# Nanobody variants against a 3-hydroxyacyl-CoA dehydrogenase

The target is a 3-hydroxyacyl-CoA dehydrogenase from Microbacteriaceae: MVPHFESAQPAEPFHDHVPFDRDDFFGPQPAGRAELPDPMPVLRNLAHCVVEALAGARELEQLARWVTDDVYRGLEKRVALAARARRVRGARPQRPVFAIGTIRASEPADGVVEAVVLVHQRPRTRAIVIRLEGFDARWRASVLGVL

The starting nanobody, numbered sequentially along its chain: EVQLVESGGGLVQPGGSLRLSCAASGRILLILRMAWYRQAPGKGRELVAGIDIDGDTDYADSVKGRFTISRDNAKNTLYLQMNSLRPEDTAVYYCVARAVVAGPRGGPMRIGADYWGQGTLVTVSS

A model of the two together, with the target as the first chain:
């Protein structure tokens, strides 16, 4: 099943605030986050869409509302570079084969999530680093790096 | 902040074995690569062995076949099994990690920084 890039408005975030450490991020979130949706589907969907955009299988404009202008411009450059590399080796855009792996996240401040999303794709595992910040009651990526 | 703590060094006779450990702690989101470096008296630091997130390893020629690097990603712990030790292996051994680290209190995360342990002494002496 191909994930559709669309805001998944999850069931209400649960309950108790749990201080973040890298193993406990998936615990309950405080009610103070009630205006923002669960960041995990957003992180997963962004990483998925970025991989597809780099492969030429997704129009980058579909991500525009989910990232800041600086992130978008950075992605444009990365997509253009990837397209040039494909042309040099005679390849065409193709739907990439990959799996989204472990997501490790922390909430360093209310309304801020910093995460790493592992992407398992030949020839090696890559990491997508994402900082999400709340904007208009939605998450937007203010940092997005492909490692 | 990130801390790397090495352990397992000591005095051993030639031909002996030691197992070094390095435990990483802190606000670590991902360790991209870990490695062991060593520094003999009067010499610079040299790479001994490294391991990346896929488990791909590399070794200095001087230790191939004798040393084995491994990591436990669940515990953020790096190991070096050192067999057939020689006097020229005498050195302080350092653990190094390249990591993505979460920012404290909303500060920016750190991407790709290198973190070093304090070192553990290995002495191989007959």
């Amino acid at each position: 099943m191909v994930p559709h890039f669309e805001s998944a408005q999850p069931a209400e975030p649960f309950h108790d605030h749990v201080p973040f450490d890298r193993d406990d991020f998936f615990g309950p979130q405080p009610a103070g986050r009630a205006e923002l949706p669960d960041p995990m589907p957003v992180l997963r969907n962004l990483a998925h869409c970025v991989v597809e955009a780099l492969a030429g299988a997704r129009e980058l404009e579909q991500l525009a509302r989910w990232v800041t202008d600086d992130v978008y411009r950075g992605l444009e450059k990365r997509v253009a570079l990837a397209a040039r590399a494909r042309r040099v080796r005679g390849a065409r855009p193709q739907r990439p084969v990959f799996a989204i792996g472990t997501i490790r996240a922390s909430e360093p401040a209310d309304g801020v999530v910093e995460a790493v999303v592992l992407v398992h794709q030949r020839p090696r595992t890559r990491a997508i680093v994402i900082r999400l910040e709340g904007f208009d009651a939605r998450w937007r990526a203010s940092v997005l790096g492909v490692l | 902040e990130v801390q790397l703590v090495e352990s397992g060094g000591g005095l051993v006779q030639p031909g002996g074995s030691l197992r070094l450990s390095c435990a990483a702690s802190g606000r670590i989101l991902l360790i991209l690569r870990m490695a062991w470096y060593r520094q003999a008296p009067g010499k610079g630091r040299e790479l001994v062995a490294g391991i990346d997130i896929d488990g791909d390893t590399d070794y200095a020629d001087s230790v191939k076949g004798r040393f084995t690097i491994s990591r436990d990603n669940a515990k953020n712990t790096l190991y070096l099994q050192m067999n057939s030790l020689r006097p020229e292996d005498t050195a302080v051994y350092y653990c190094v990690a390249r990591a993505v680290v979460a920012g404290p209190r909303g500060g920016p995360m750190r991407i790709g920084a290198d973190y070093w342990g304090q070192g553990t002494l290995v002495t191989v002496s007959s």

Structures and outcomes alike are computed rather than measured, with each replacement judged by how a predictive model rates the interface.

## CDR3, CDR1 and the target's strands

Trial 1 makes two CDR3 replacements, V100T and G103E, and the result is a large predicted loss. In the starting binder, Val100 packs against target Val116 and Val129, and the backbone of Gly103 hydrogen-bonds to target Glu114. The variant cannot be placed reliably on the target. Threonine may be too polar for the valines, and the new glutamate may repel Glu114, but the effects are not separated. The start remains the incumbent, the best design so far.

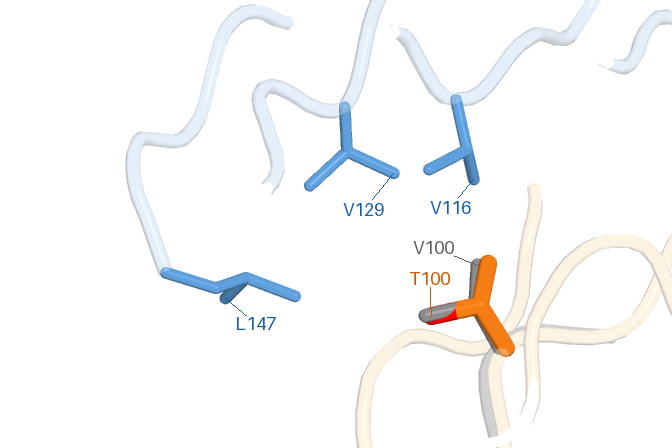
V100T, with the variant laid onto the earlier pose, shows the old side chain in gray, the new in orange, and target Val116, Val129 and Leu147 in blue. The close-ups each come from a single predicted structure, whose polar contacts are dashed; the text follows the consensus of the predictions, so the two can differ.

Trial 2, R33G in CDR1, gives a predicted gain and becomes the incumbent. Binder Arg33 has no consistent partner, while Gly33 grazes target Pro3 and Phe5, and the binder shifts its pose. Removing a long, charged side chain plausibly makes room for the target's N-terminal segment.

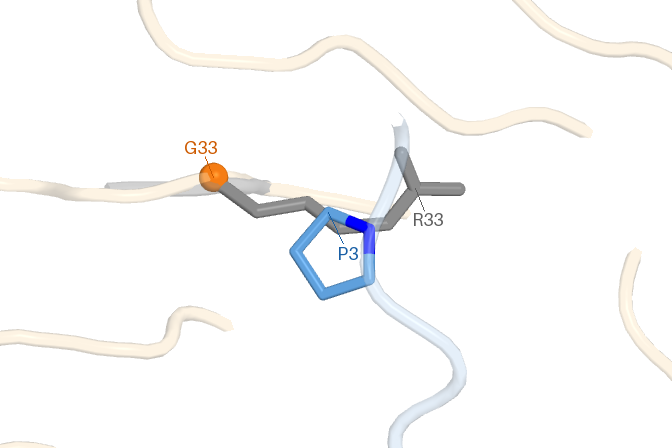
R33G is shown near target Pro3, with the old binder laid onto the new pose.

Trial 3 adds P104S in CDR3, for a predicted gain. Neither proline nor serine holds a contact with the target, although binder Asp54 in CDR2 picks up packing against target Thr125. Releasing proline's backbone constraint may let the loop settle differently, but the local contacts offer no explanation. The incumbent now carries R33G and P104S.

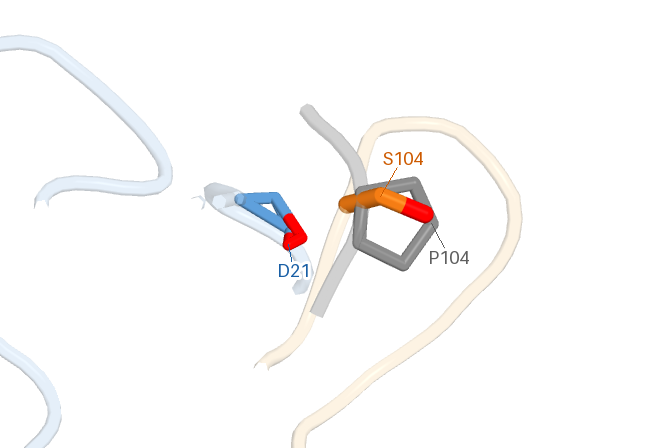
P104S is shown with target Asp21.

Trial 4 pairs R98H with G103Y in CDR3. A large predicted loss follows, and the incumbent stays. Binder Arg98 rests against target Phe5 and binder Gly103 bonds to target Glu114, whereas the variant has no dependable pose. Histidine may lack arginine's reach, or tyrosine may not fit a loop shaped around glycine.

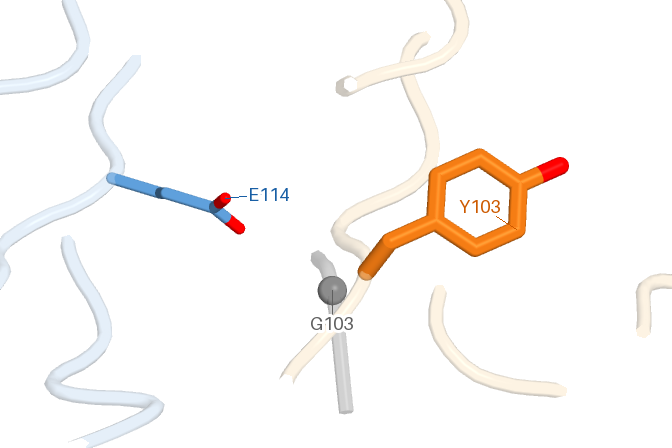
G103Y is shown beside target Glu114.

## The CDRs along the strands and the N-terminal segment

Trial 5 combines L29F in CDR1 with D56Q in CDR2 and is set aside after a large predicted loss. Binder Leu29 packs against target Ala105 and Val116, and Phe29 extends this to target Arg104 and Ala115. Binder residue 56 only brushes the target's N-terminus in either form. The pose shifts, adding some contacts but separating binder Tyr37, Asp52 and Asp54 from their packing on target Glu6, Val2 and Arg124, respectively. The larger ring may push the binder out of position, though D56Q could share the blame.

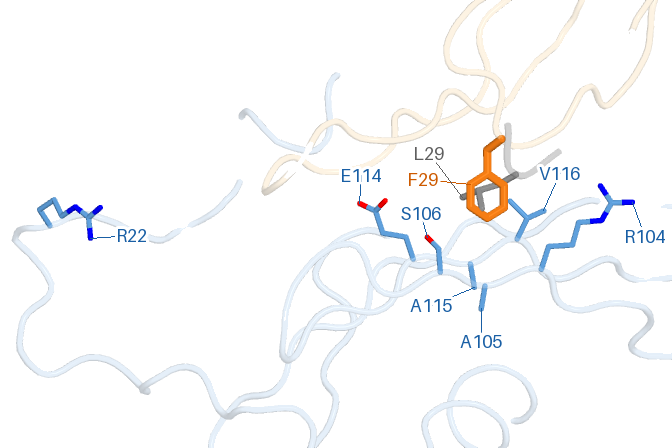
L29F is shown among target Arg104, Ala105, Ala115 and Val116.

Trial 6, G107R in CDR3, leaves the prediction essentially unchanged and is not kept. Neither residue engages the target steadily, which suggests there is room here for a long side chain. Binder Tyr37 loses its packing against target Glu6 at no evident cost.

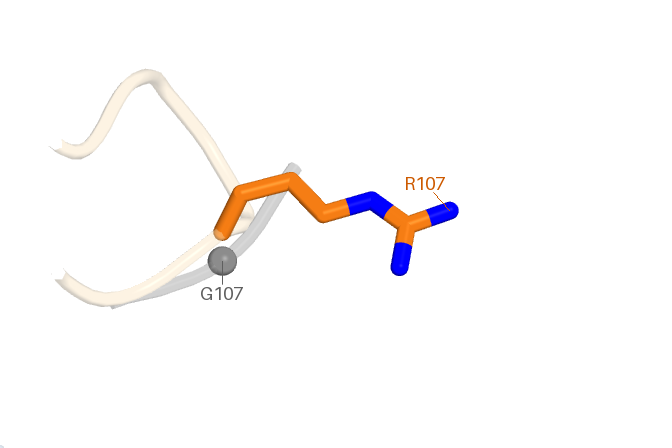
G107R is shown with no target residue near enough to draw.

Trial 7 tests V100A with G103R in CDR3, and the predicted loss is large, so both are dropped. No trustworthy pose emerges. Alanine would cover less of target Val116 and Val129 than valine does. Arginine could in principle pair with target Glu114, but the existing hydrogen bond uses the backbone of binder Gly103 and may depend on glycine's geometry. Acidic, aromatic and basic residues at 103 all accompany losses, though always alongside a second replacement.

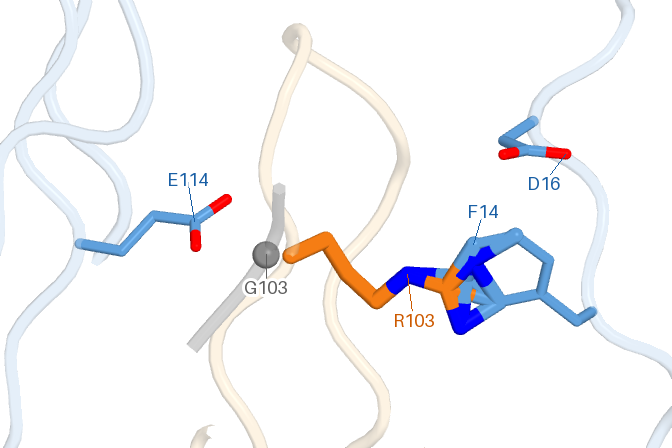
G103R is shown with target Phe14, Asp16 and Glu114.

Trial 8 introduces R98K and A113Y in CDR3, with neither a predicted gain nor a loss. Binder Lys98 keeps arginine's contact with target Phe5 and adds Pro3. Where binder Ala113 skims target Ala11, Tyr113 lies against target Gln9 and Pro10. Binder Asp114 gains a hydrogen bond to the backbone of target Glu6, while binder Tyr37 loses its bond to target Phe5 and its packing on Glu6. These changes may cancel, and the incumbent stands.

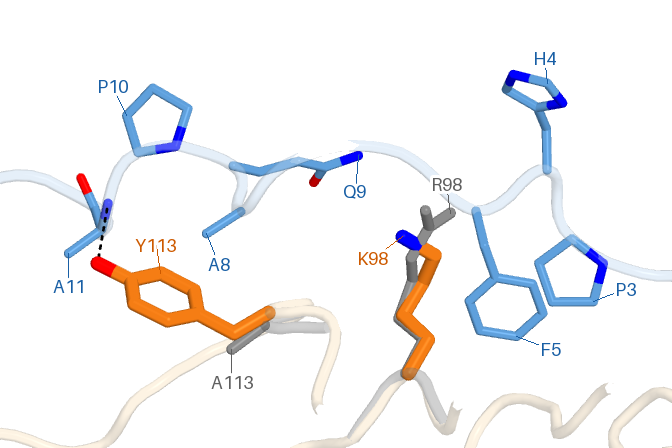
R98K and A113Y are shown with target Pro3, Phe5, Gln9, Pro10 and Ala11.

## Aliphatic side chains on the target's strands

Trial 9, I53L in CDR2 with I111V in CDR3, is predicted to be level with the incumbent and is not adopted. Binder residue 53 meets target Thr125 either way. Binder Val111 retains isoleucine's contacts with target Val129 and Leu147 and also touches Phe14, so a smaller branched side chain appears adequate for this nonpolar patch.

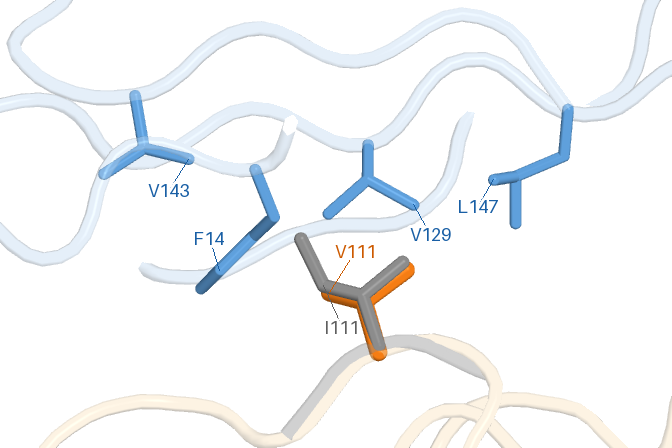
I111V is shown with target Phe14, Val129, Val143 and Leu147.

Trial 10 takes I53L alone, and the prediction hardly moves, leaving the incumbent in place. Leucine packs against target Thr125 as isoleucine does, while binder Tyr37 loses its packing on target Glu6. This suggests that I111V is also near neutral, with no hidden trade-off in trial 9.

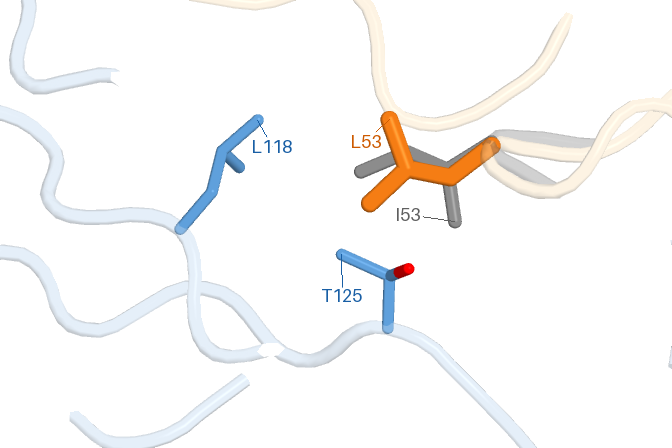
I53L is shown with target Leu118 and Thr125.

Trial 11 places L29E in CDR1 and brings a large predicted loss, so leucine stays. Binder Leu29 sits on target Ala105 and Val116, but the glutamate variant finds no reliable placement. The likely cause is the cost of burying a carboxylate against side chains that can neither hydrogen-bond to it nor offset its charge.

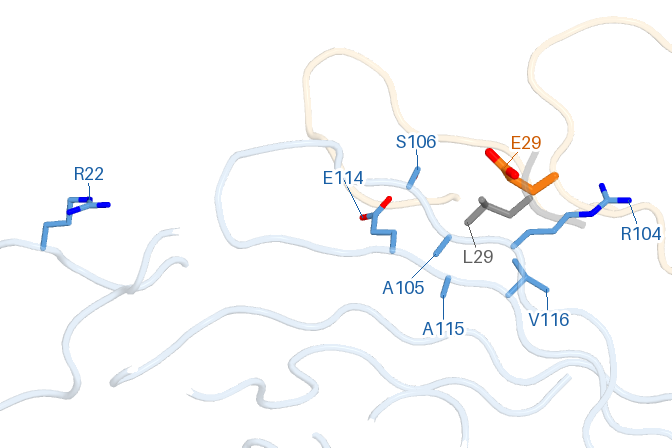
L29E is shown with target Arg104, Ala105, Glu114 and Val116.

Trial 12 joins M109L and D114P in CDR3; the pair is rejected with a large predicted loss. In the incumbent, Met109 lies across target Glu114 and Val129, and the binder's own Asp114 rests on target Phe5. The variant's pose is too uncertain to read. Branched leucine may fit less well than flexible methionine, or proline may distort the base of the loop.

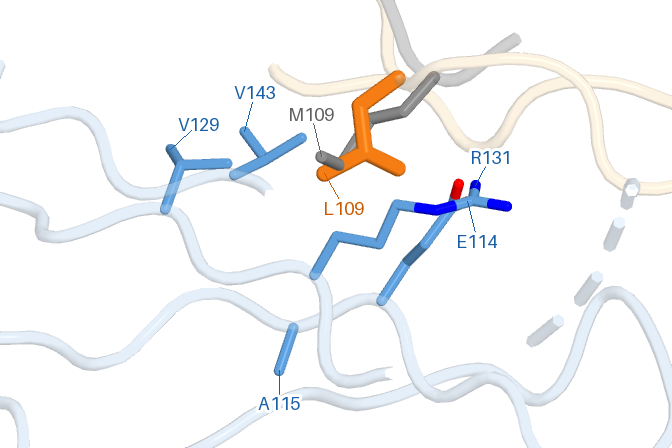
M109L, with the variant laid onto the earlier pose, is shown near target Glu114, Val129 and Arg131.

Trial 13 couples L30V in CDR1 with G107R in CDR3 and yields a predicted gain, so both join R33G and P104S in the incumbent. Binder Leu30 touches target Val116 and Leu118, whereas Val30 keeps only Val116. Binder residue 107 still has no steady partner. Because G107R alone is neutral in trial 6, the gain points to L30V, by itself or in combination. The shorter side chain may sit more comfortably on the strand, although the contacts do not show why.

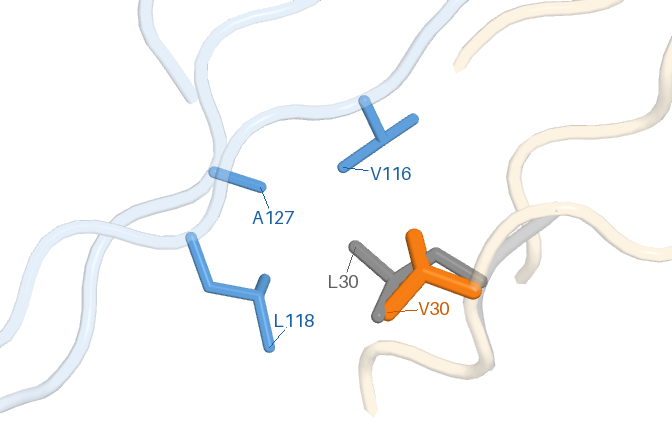
L30V is shown with target Val116, Leu118 and Ala127.

## Around target Leu147 and the interface rim

Trial 14, L32P in CDR1, produces a large predicted loss and is discarded. Binder Leu32 packs against target Leu147, which Pro32 scarcely reaches. Binder Arg27 also loses a hydrogen bond to target Ser106, and framework Trp116 leaves target Phe5, though binder Met109 gains a backbone bond to target Glu114. Proline probably both thins the nonpolar contact and bends CDR1.

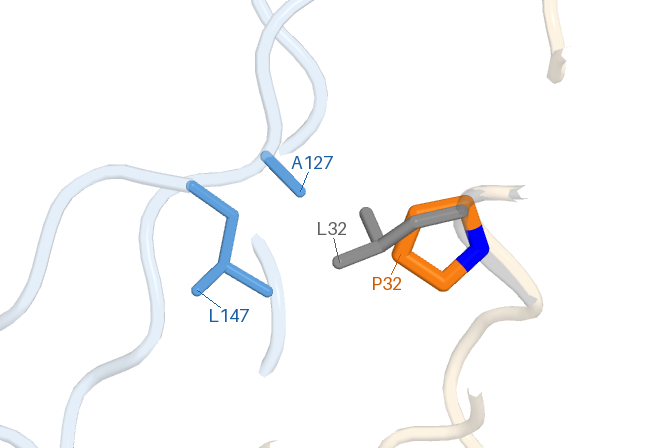
L32P is shown with target Ala127 and Leu147.

Trial 15 makes R110N in CDR3, at a large predicted loss, and arginine is retained. Neither side chain has a persistent target contact, and the only contact lost is the bond from binder Arg27 to target Ser106. That hardly explains the size of the effect. Binder Arg110 may help shape the loop between Met109 and Ile111.

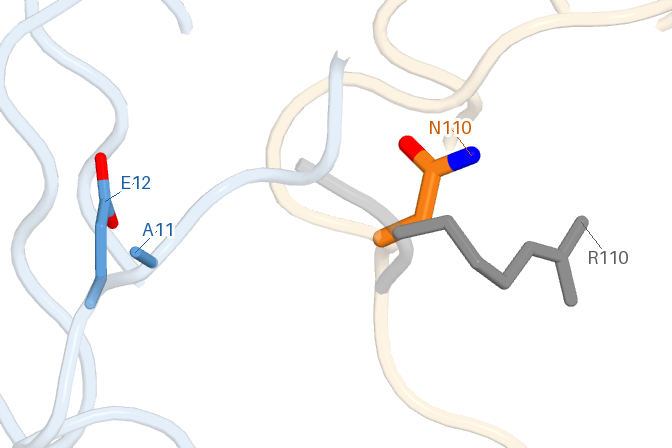
R110N is shown with target Ala11 and Glu12.

Trial 16, D58V in CDR2, makes no appreciable predicted difference and is not carried forward. Aspartate and valine both pack against target Val2, so this contact seems to need neither a charge nor a more hydrophobic partner.

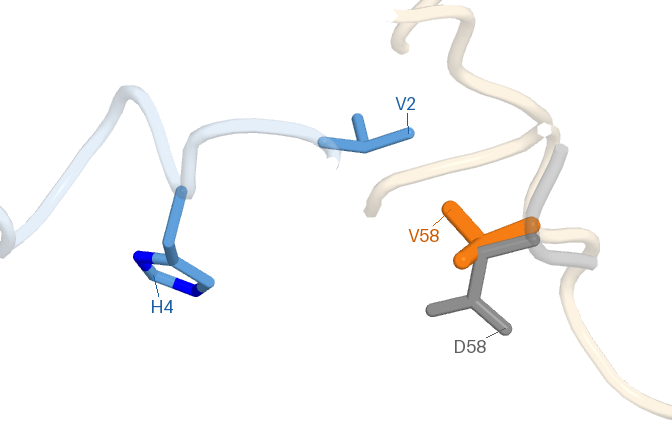
D58V is shown with target Val2 and His4.

Trial 17 puts I111P into CDR3, and a large predicted loss leaves the incumbent unchanged. Binder Ile111 spans target Phe14, Val129 and Leu147, while Pro111 holds only Val129. Contacts rearrange elsewhere: some form, but binder Arg27, Leu29 and Trp116 lose target Ser106, Ala115 and Phe5, respectively. Since valine is tolerated here, proline's shape and restricted backbone are likelier causes than its smaller size.

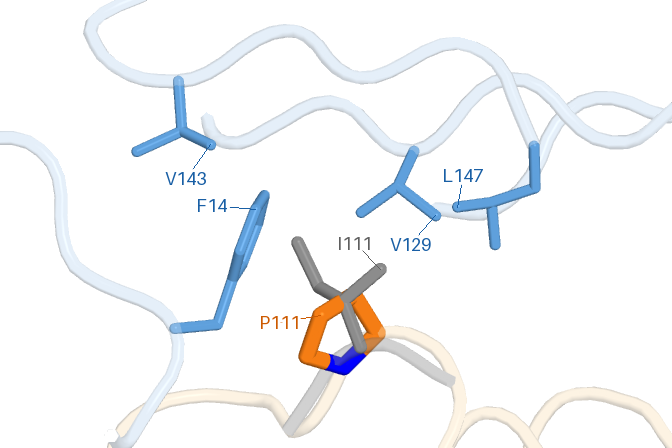
I111P is shown with target Phe14, Val129, Val143 and Leu147.

## The whole interface

The best design overall carries L30V, R33G, P104S and G107R. Its interface is confidently modelled and represents a large predicted gain over the start.

Its sequence is: EVQLVESGGGLVQPGGSLRLSCAASGRILVILGMAWYRQAPGKGRELVAGIDIDGDTDYADSVKGRFTISRDNAKNTLYLQMNSLRPEDTAVYYCVARAVVAGSRGRPMRIGADYWGQGTLVTVSS

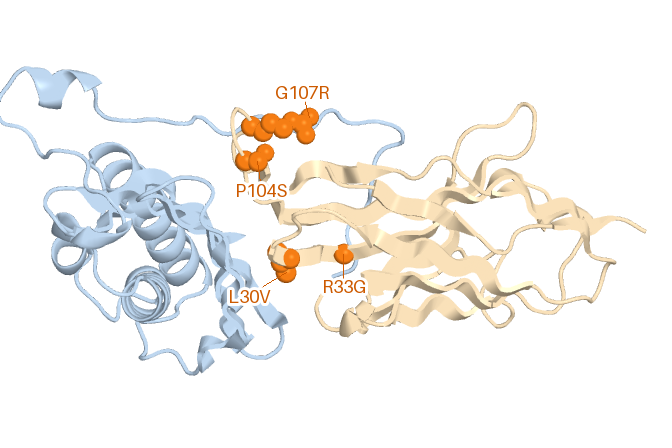
The final complex shows the target in pale blue and the binder in pale orange, with side chains that differ from the start as orange spheres.

The predictions favor a binder that covers the target's strands with modestly sized nonpolar side chains. Binder Leu29, Val30 and Val100 gather around target Val116, while binder Leu32, Met109 and Ile111 cover target Val129 and Leu147 between them. Leucine at binder position 53 and valine at 111 appear acceptable. Hydrogen bonds border this patch, from binder Arg27 to target Ser106, binder Asp54 to target Thr125, and the binder's Gly103 backbone to target Glu114.

At the target's N-terminal segment, Phe5 is modelled against binder Ala35, Tyr37, Val96, Arg98, Asp114 and Trp116, and glycine is preferred to arginine at nearby binder position 33. Away from direct contact, the predictions favor serine over proline at binder position 104 and arginine over asparagine at 110.

They disfavor a negative charge at binder position 29 and proline at 32 or 111. On the weaker evidence of paired replacements, they also caution against an aromatic ring at 29, a smaller or polar residue at 100, a bulky side chain at 103, and leucine at 109 together with proline at 114.